Substitutions in a nanobody designed against a methylated-DNA-protein-cysteine methyltransferase

The target is methylated-DNA-protein-cysteine methyltransferase from the unclassified Microgenomates group, possibly a single domain of it.

Target sequence: MKGLFVKIRATVRKIPRGKVSTYGEIARMAGISDARKVGWALWGNQDPTLPCHRVVMKDGTIPKDYSLGGWQEQKARLVPEGVTFIKEAQADMKKHRWNNSEKKFKLSLPTSREPR

Starting nanobody, numbered sequentially rather than by an antibody scheme: QVQLVESGGGSVQPGESLRLSCQASGRISGGFGVAWYRQAPGKQRELVARIMPDDDTYYGDSAWGRFTISRDNTRNTVYLQMTSLNVEDTAVYYCNGAVQESPDAPVPKQYWGRGTQVTVSS

Predicted starting complex, target first:
């Protein structure tokens, strides 16, 4: 599991402040077929600077068992980053979802948009 | 449903040892990981040690070199062996268990024990 978790955590570190991703999207970007491996990598994370709080459920719901303080702690870390919520424990994915193709877009932002 | 019960806390003098136990009651059929946390009065809860389902271990700065985490899967029990205790180790120690509850759930379900007091005083 160690090499697998290194890839997962490297992917999570790329999530920009003010954006969120999902367990499934992180798994896909890390080349992992099993999104549950992402959950274990984040629970087992030793680095306090890793932005684990930027990973949410597919619909933006904050997992009940995120951390010591539960979903409230994760929300408390997201709100100062500018993440808004459409329900008490559900982030606004329309505004804040990190798209892995957005990274390429930012590097090549001309006057026109490319399809993704 | 899983419940976690900590035991082995107590009062000791500096330099002495204690072994904490975290026993899971209920069914654990998937991956199971355990982390020990502690919270001293007026301080934030901090990670002491963690054991992953594959037995990979981690130690926080306060525990490094003095504490050992281990698991007995036949008894669903995780131990924290604490040696060379000092007064800064005085805290309530909590067991956090993470259980793979469902094959479809991406996040392990977490459970917390009530805590066990460790007091180190001369």
């Amino acid at each position: 599991m160690k090499g697998l978790f290194v890839k997962i955590r490297a992917t999570v570190r790329k999530i920009p402040r003010g954006k969120v991703s999902t367990y499934g999207e992180i798994a896909r970007m890390a080349g992992i077929s099993d999104a549950r491996k992402v959950g274990w990598a984040l629970w087992g994370n030793q680095d306090p600077t890793l932005p684990c709080h930027r990973v949410v459920m597919k619909d933006g719901t904050i997992p009940k068992d995120y951390s010591l303080g539960g979903w409230q702690e994760q929300k408390a870390r997201l709100v100062p980053e500018g993440v808004t919520f459409i329900k008490e424990a559900q982030a606004d994915m329309k505004k804040h979802r990190w798209n892995n193709s957005e990274k390429k877009f930012k590097l090549s932002l001309p006057t026109s948009r490319e399809p993704r | 449903q899983v419940q976690l019960v900590e035991s082995g806390g107590g009062s000791v003098q500096p330099g002495e040892s204690l072994r904490l136990s975290c026993q899971a009651s209920g069914r654990i059929s998937g991956g199971f990981g355990v982390a020990w946390y502690r919270q001293a009065p007026g301080k934030q809860r901090e990670l002491v040690a963690r054991i992953m389902p594959d037995d990979d271990t981690y130690y926080g700065d306060s525990a490094w070199g003095r504490f050992t985490i281990s698991r007995d899967n036949t008894r669903n029990t995780v131990y924290l062996q604490m040696t060379s205790l000092n007064v800064e180790d005085t805290a309530v120690y909590y067991c956090n268990g993470a259980v793979q509850e469902s094959p479809d759930a991406p996040v392990p379900k977490q459970y917390w024990g009530r805590g066990t007091q460790v007091t180190v005083s001369s």

All structures and binding outcomes described here are computational predictions, and none has been measured.

(1) A98E with Q110D is predicted to make binding much weaker. In the starting design, which is the first template, CDR3 residue A98 rests against target W40 and W43, while Q110 touches target W43 and hydrogen-bonds to the backbone of target D65. The variant cannot be placed reliably on the target. Plausibly, one carboxylate is crowded against the tryptophans and the other is repelled by D65.

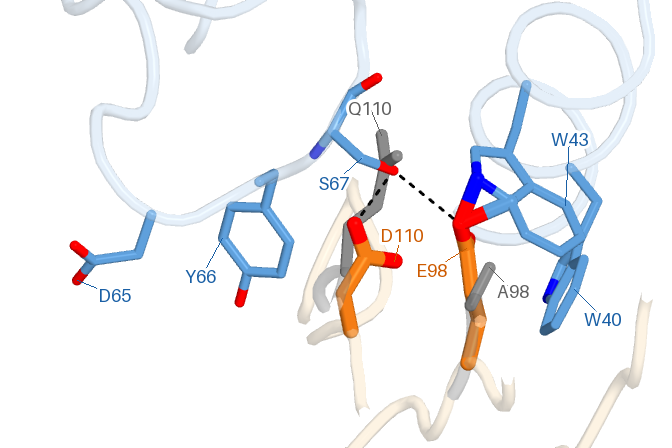
A98E and Q110D near target W40, W43 and D65, with old side chains gray, new ones orange and target residues blue. In every panel, a dashed line is a polar contact in that particular model; only those that persist from model to model count as bonds in the text.

(2) Relative to the template, V34I with P106E does essentially nothing to predicted binding. CDR1 position 34 only grazes target W43, whether valine or isoleucine. In CDR3, P106 lies against target Y23, A35 and M57, and glutamate keeps the first two contacts, suggesting that the proline ring is not essential. The template is unchanged.

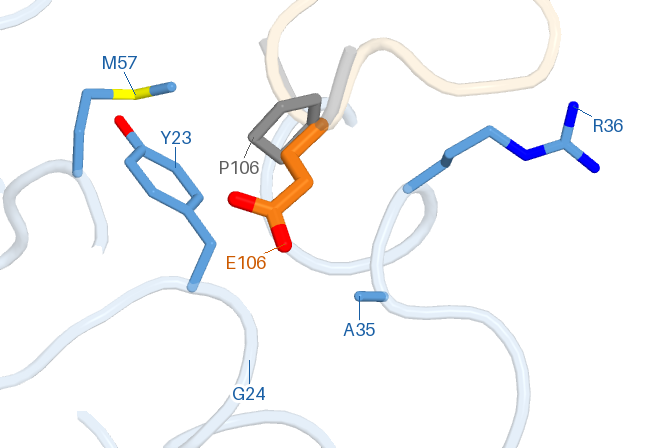
P106E beside target Y23, A35 and M57.

(3) For this binder, Y58I with P108D greatly hinders predicted binding and is not retained. In the template, Y58 of CDR2 contacts target Q46, and P108 of CDR3 sits over target G39 and W40. No dependable model of the variant complex emerges. Aspartate seems poorly suited to lying against a helix and an indole ring, although Y58I could also contribute.

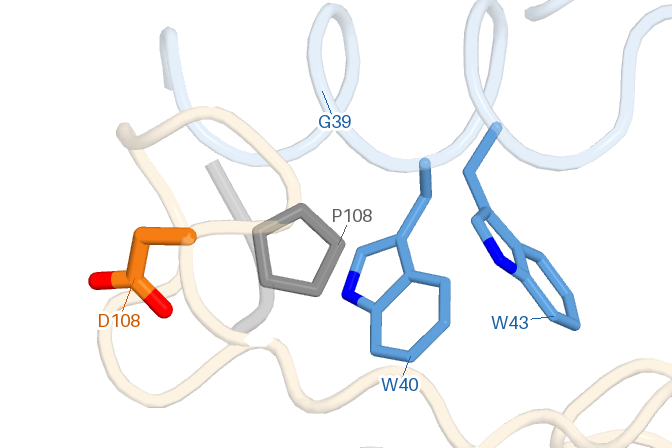
P108D near target G39, W40 and W43, with the variant overlaid on the template pose.

(4) P106S with V107A leaves predicted binding about the same, and the template stays. Both smaller side chains still touch target Y23, but position 106 gives up target A35 and M57, and position 107 gives up target P63. Binder Q110 also loses its hydrogen bond to the target D65 backbone. These losses cost so little that this part of CDR3 is probably a secondary contact.

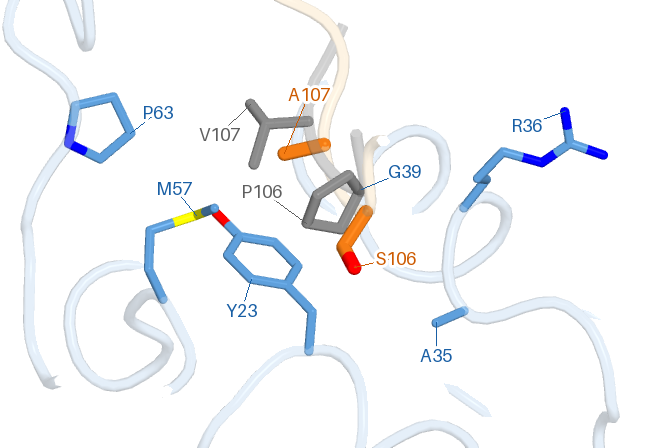
P106S and V107A near target Y23, A35, M57 and P63.

(5) The predicted effect of D54V with N96F is to reduce binding, so neither is kept. CDR2 position 54 touches target M1 before and after. In CDR3, phenylalanine replaces the hydrogen bond from N96 to target W43 with nonpolar contacts to target W43 and L68. Binder D56 also loses its salt bridge to target K2. The added hydrophobic contact may not repay the lost polar interactions.

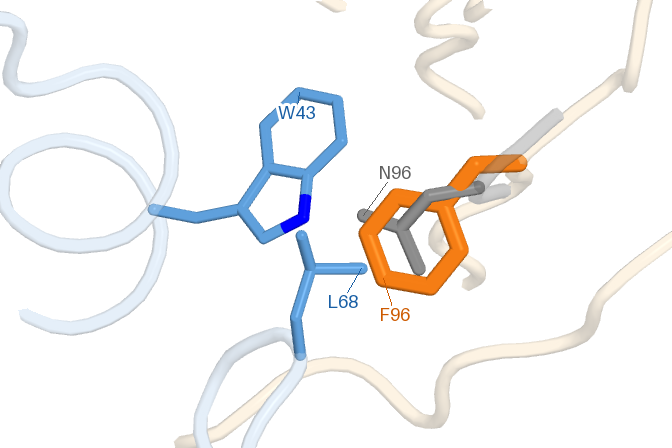
N96F beside target W43 and L68.

(6) D54H with P108R is predicted to hinder binding severely and is discarded. The substitutions replace the aspartate next to target M1 and the proline over target G39 and W40, and the binder's position becomes uncertain. Both charge signs at 108 have now accompanied a large loss. This suggests a need for a compact, nonpolar residue, though neither change is tested alone.

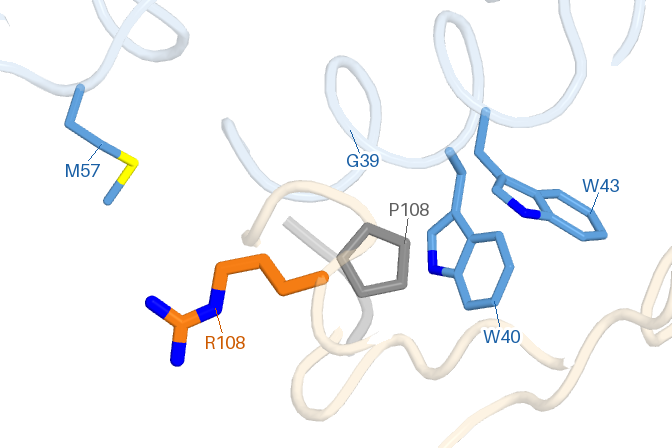
P108R near target G39, W40 and W43, with the variant overlaid on the template pose.

(7) A35Y with A98R makes modelled binding far weaker, and the template stands. Binder A35 in CDR1 and A98 in CDR3 both meet target W43, and A98 also meets target W40. The variant yields no trustworthy binding mode. The two methyl groups probably leave room for the target's indole rings, which tyrosine and arginine would obstruct.

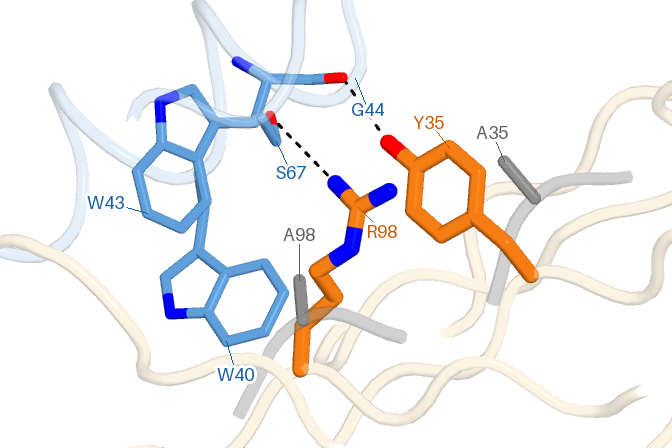
A35Y and A98R near target W40 and W43.

(8) Compared with the template, M52F with Y58D improves predicted binding. In CDR2, M52 contacts target F5, W40, W43 and G44, and phenylalanine keeps the three aromatic partners while losing G44. D58 gives up the tyrosine's contact with target Q46 and finds no consistent replacement. Binder R50 gains a hydrogen bond to the target W43 backbone but lies less closely against G44. The binder T57 backbone gains a hydrogen bond to target K2, while D56 loses its salt bridge to that lysine. A rigid ring may suit the aromatic cluster better than flexible methionine, but the gain belongs to the pair. This variant becomes the template.

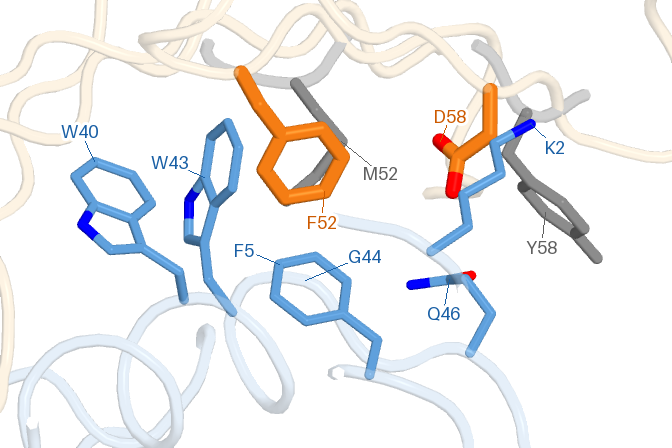
M52F and Y58D near target F5, W40, W43 and Q46.

(9) F52Y with Q110I is predicted to be binding-neutral and is not carried forward. Tyrosine keeps target F5 and W43, loses W40 and adds M1, K2 and G44. Isoleucine cannot make the glutamine's side-chain hydrogen bond, but it keeps a backbone bond to target D65 and also touches target W43, Y66 and L68. Binder D58 gains a salt bridge to target K2, while binder R45 and P106 lose target L68 and Y23, respectively. The gains and losses appear to offset each other.

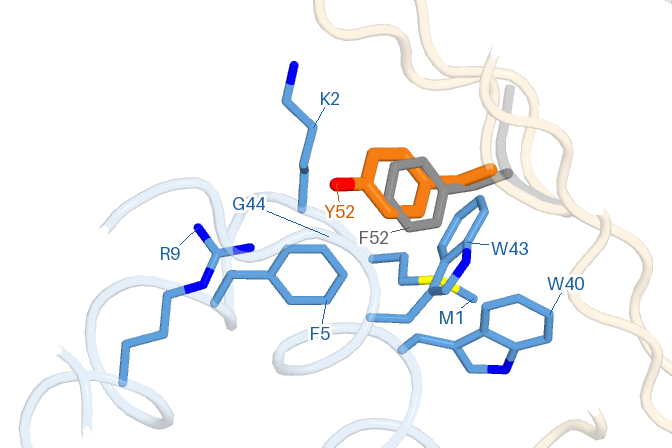
F52Y among target M1, K2, F5, W40 and W43.

(10) F52E with P103W is expected to make binding much weaker, leaving the template in place. Glutamate retains only target F5 from the aromatic cluster, and CDR3 position 103 merely brushes target R36 as either proline or tryptophan. Binder R45 loses target L68, and the backbones of binder T57 and Q110 lose their hydrogen bonds to target K2 and D65. The likelier cause is a charge replacing the ring that covered both target tryptophans.

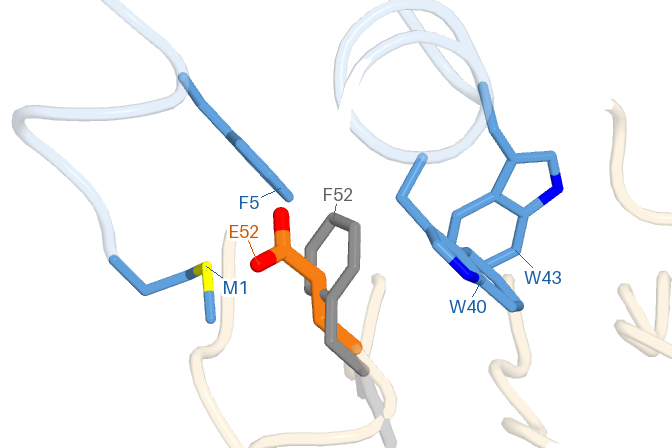
F52E near target F5, W40 and W43.

(11) Relative to the template, R50I with A98S sharply reduces predicted binding and is dropped. R50 in CDR2 lies along target W43 and hydrogen-bonds to its backbone, whereas isoleucine touches only target F5. S98 has just a marginal contact with target W40, where alanine met both tryptophans. The binder shifts, and its F52 leaves target F5 and W43 while picking up K37. R50 lies near the like charge of target R9, but any relief from removing it seems outweighed by the lost hold on W43.

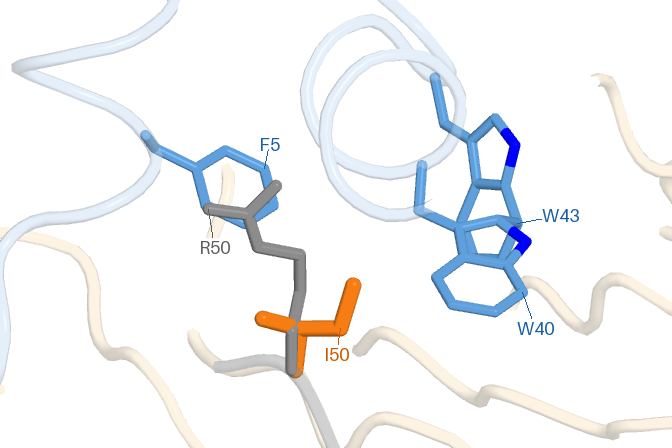
R50I near target F5, W40 and W43, with the template overlaid on the variant pose.

(12) For this binder, I28V with F52M strongly hinders predicted binding, so the template is kept. CDR1 position 28 has no persistent target contact in either form. Methionine reaches target F5, W40 and W43 just as phenylalanine does, yet binder R45 loses target L68 and binder Q110 loses contacts with target D65. The result is consistent with a preference for a ring at 52, but the local contacts do not explain its size, and I28V may act indirectly.

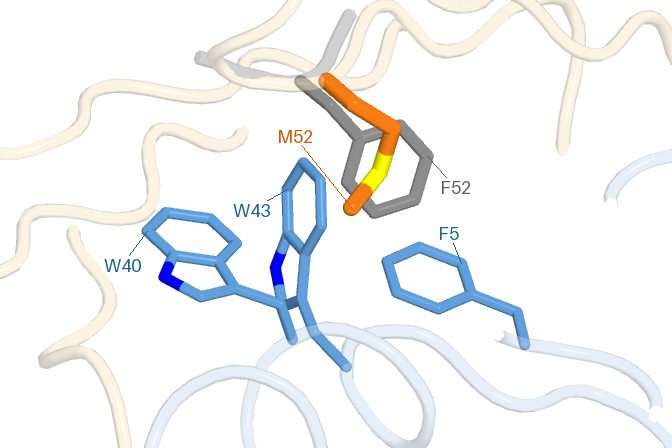
F52M beside target F5, W40 and W43.

(13) G33K with P106Y makes predicted binding far weaker and is set aside. G33 in CDR1 only skims target W40 and W43, while P106 contacts target Y23, A35 and M57. The variant has no well-defined placement. Since position 106 tolerates glutamate and serine, a lysine crowding the tryptophans is the likelier problem, although tyrosine could also be too large.

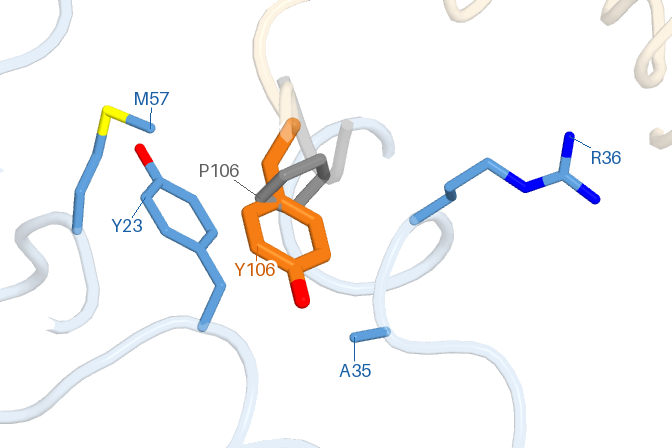
P106Y near target Y23, A35, R36 and M57.

(14) The computed effect of A35F with A98V is a large reduction in binding, and the template again stays. The two binder alanines facing target W43 are both enlarged, this time with purely nonpolar groups, and no credible complex results. Together with variant 7, this suggests that space is limiting here and that hydrophobicity alone is insufficient.

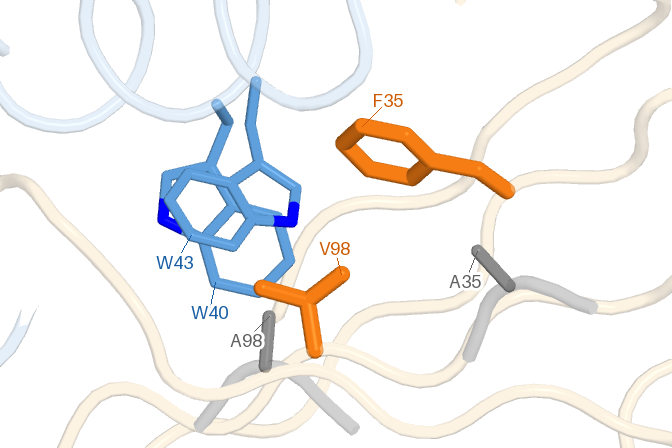
A35F and A98V near target W40 and W43.

(15) G33Y with P53L is predicted to hinder binding greatly and is not adopted. In the template, binder G33 lies at the margin of both target tryptophans, and P53 in CDR2 rests on target W40. The variant's binding mode cannot be assigned with confidence. Added bulk around W40 may be responsible, or replacing glycine and proline may reshape the loops.

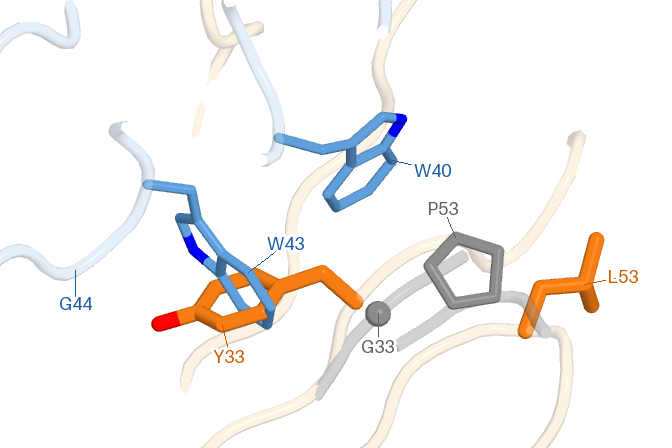
G33Y and P53L near target W40, W43 and G44, with the variant overlaid on the template pose.

(16) G33F with R50I makes modelled binding much weaker, and the template remains. F33 contacts target R36 and W40, and I50 contacts target F5 and W40, but these contacts belong to a different binding orientation. The arginine's hydrogen bond to the target W43 backbone is gone. Both variants containing R50I move the binder, suggesting that R50 helps fix its position.

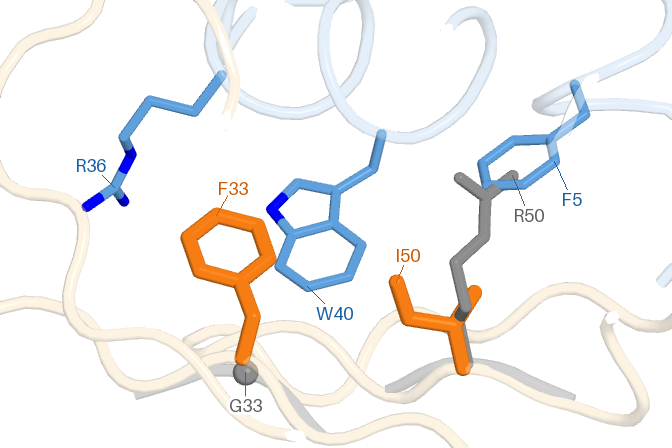
G33F and R50I near target F5, R36 and W40, with the template overlaid on the variant pose.

(17) Relative to the template, Q100E with A105D improves predicted binding. In CDR3, Q100 touches target R36 and hydrogen-bonds to target W40. Glutamate preserves both interactions, adds a salt bridge to R36 and lies more closely against W40. A105 has only a glancing contact with target R36, and aspartate remains peripheral to both R36 and M57. A carboxylate of nearly glutamine's shape, paired with the arginine, is the most evident explanation, though D105 may add longer-range attraction. Both substitutions enter the template.

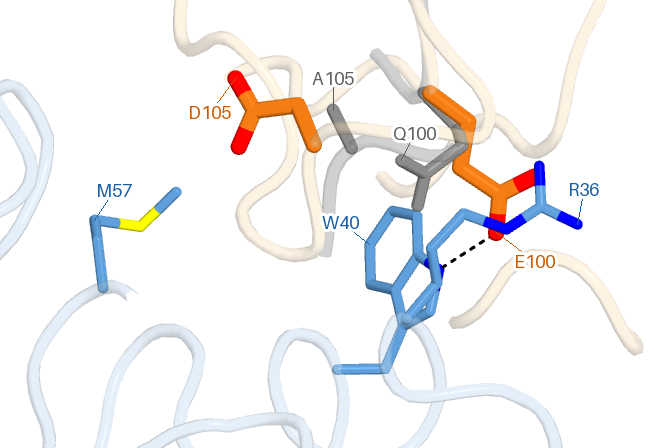
Q100E and A105D near target R36, W40 and M57.

(18) For this binder, G33E with T57A is predicted to hinder binding severely and is rejected. Binder G33 is only lightly in contact with target W40 and W43, as is T57 of CDR2 with target K2, yet the variant cannot be positioned reliably. Basic, aromatic and acidic replacements of G33 have all accompanied large losses. Each has a partner substitution, but the pattern suggests that the glycine provides necessary clearance or backbone flexibility.

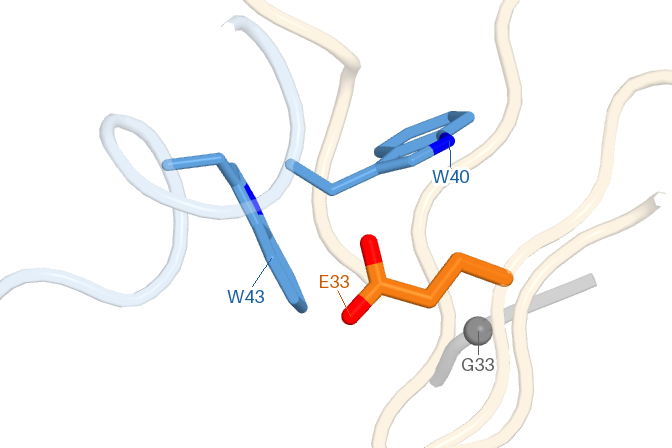
G33E beside target W40 and W43.

(19) A35S with P103T makes no appreciable difference to predicted binding, and the template is retained. Serine loosens the contact of binder position 35 with target W43, and binder N96 loses its hydrogen bond to that tryptophan. Threonine engages target R36 more fully than proline does. Binder P106 and the E101 backbone also gain interactions with R36, and binder D54 hydrogen-bonds to the target M1 backbone. These gains may compensate for the looser fit at W43.

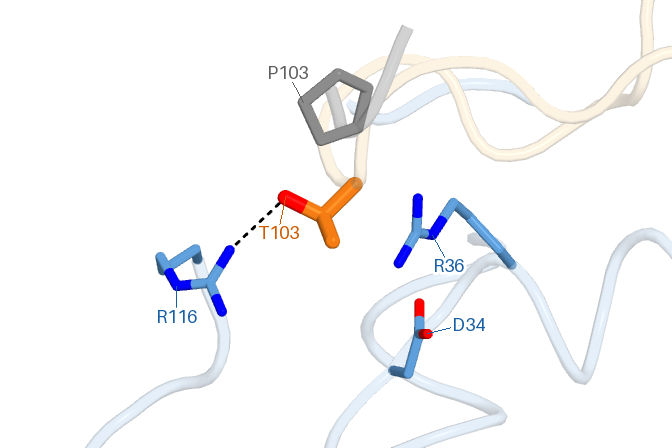
P103T near target D34, R36 and R116.

The best design overall is variant 17, which carries M52F, Y58D, Q100E and A105D and is predicted to bind far more strongly than the starting nanobody, with a confidently modelled interface.

Final sequence: QVQLVESGGGSVQPGESLRLSCQASGRISGGFGVAWYRQAPGKQRELVARIFPDDDTDYGDSAWGRFTISRDNTRNTVYLQMTSLNVEDTAVYYCNGAVEESPDDPVPKQYWGRGTQVTVSS

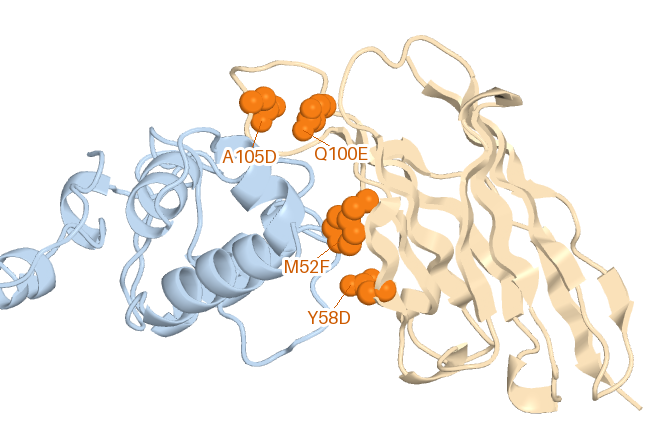
The final complex, with the target pale blue, the binder pale orange and side chains that differ from the start shown as orange spheres.

The predictions favor a binder built around target W40 and W43, together with neighboring F5. They favor an aromatic ring at binder position 52, either phenylalanine or possibly tyrosine, and arginine at 50 to hydrogen-bond to the target backbone at W43 and G44. Around the tryptophans they favor compact residues: glycine at 33, alanine or possibly serine at 35, alanine at 98, and proline at 53 and 108. Binder N96 supplies a further hydrogen bond to W43. Beside this core, glutamate at 100 suits the site by pairing with target R36 while keeping its hydrogen bond to W40.

The periphery appears more permissive. Binder positions 106 and 107 near target Y23 accept smaller residues, and 110 near target D65 accepts isoleucine as well as glutamine. The predictions disfavor added bulk at 33, 35 and 98, charges at 33, 52, 98 and 108, and replacement of R50 by isoleucine. Because every variant carries two substitutions, these preferences for individual positions remain inferences.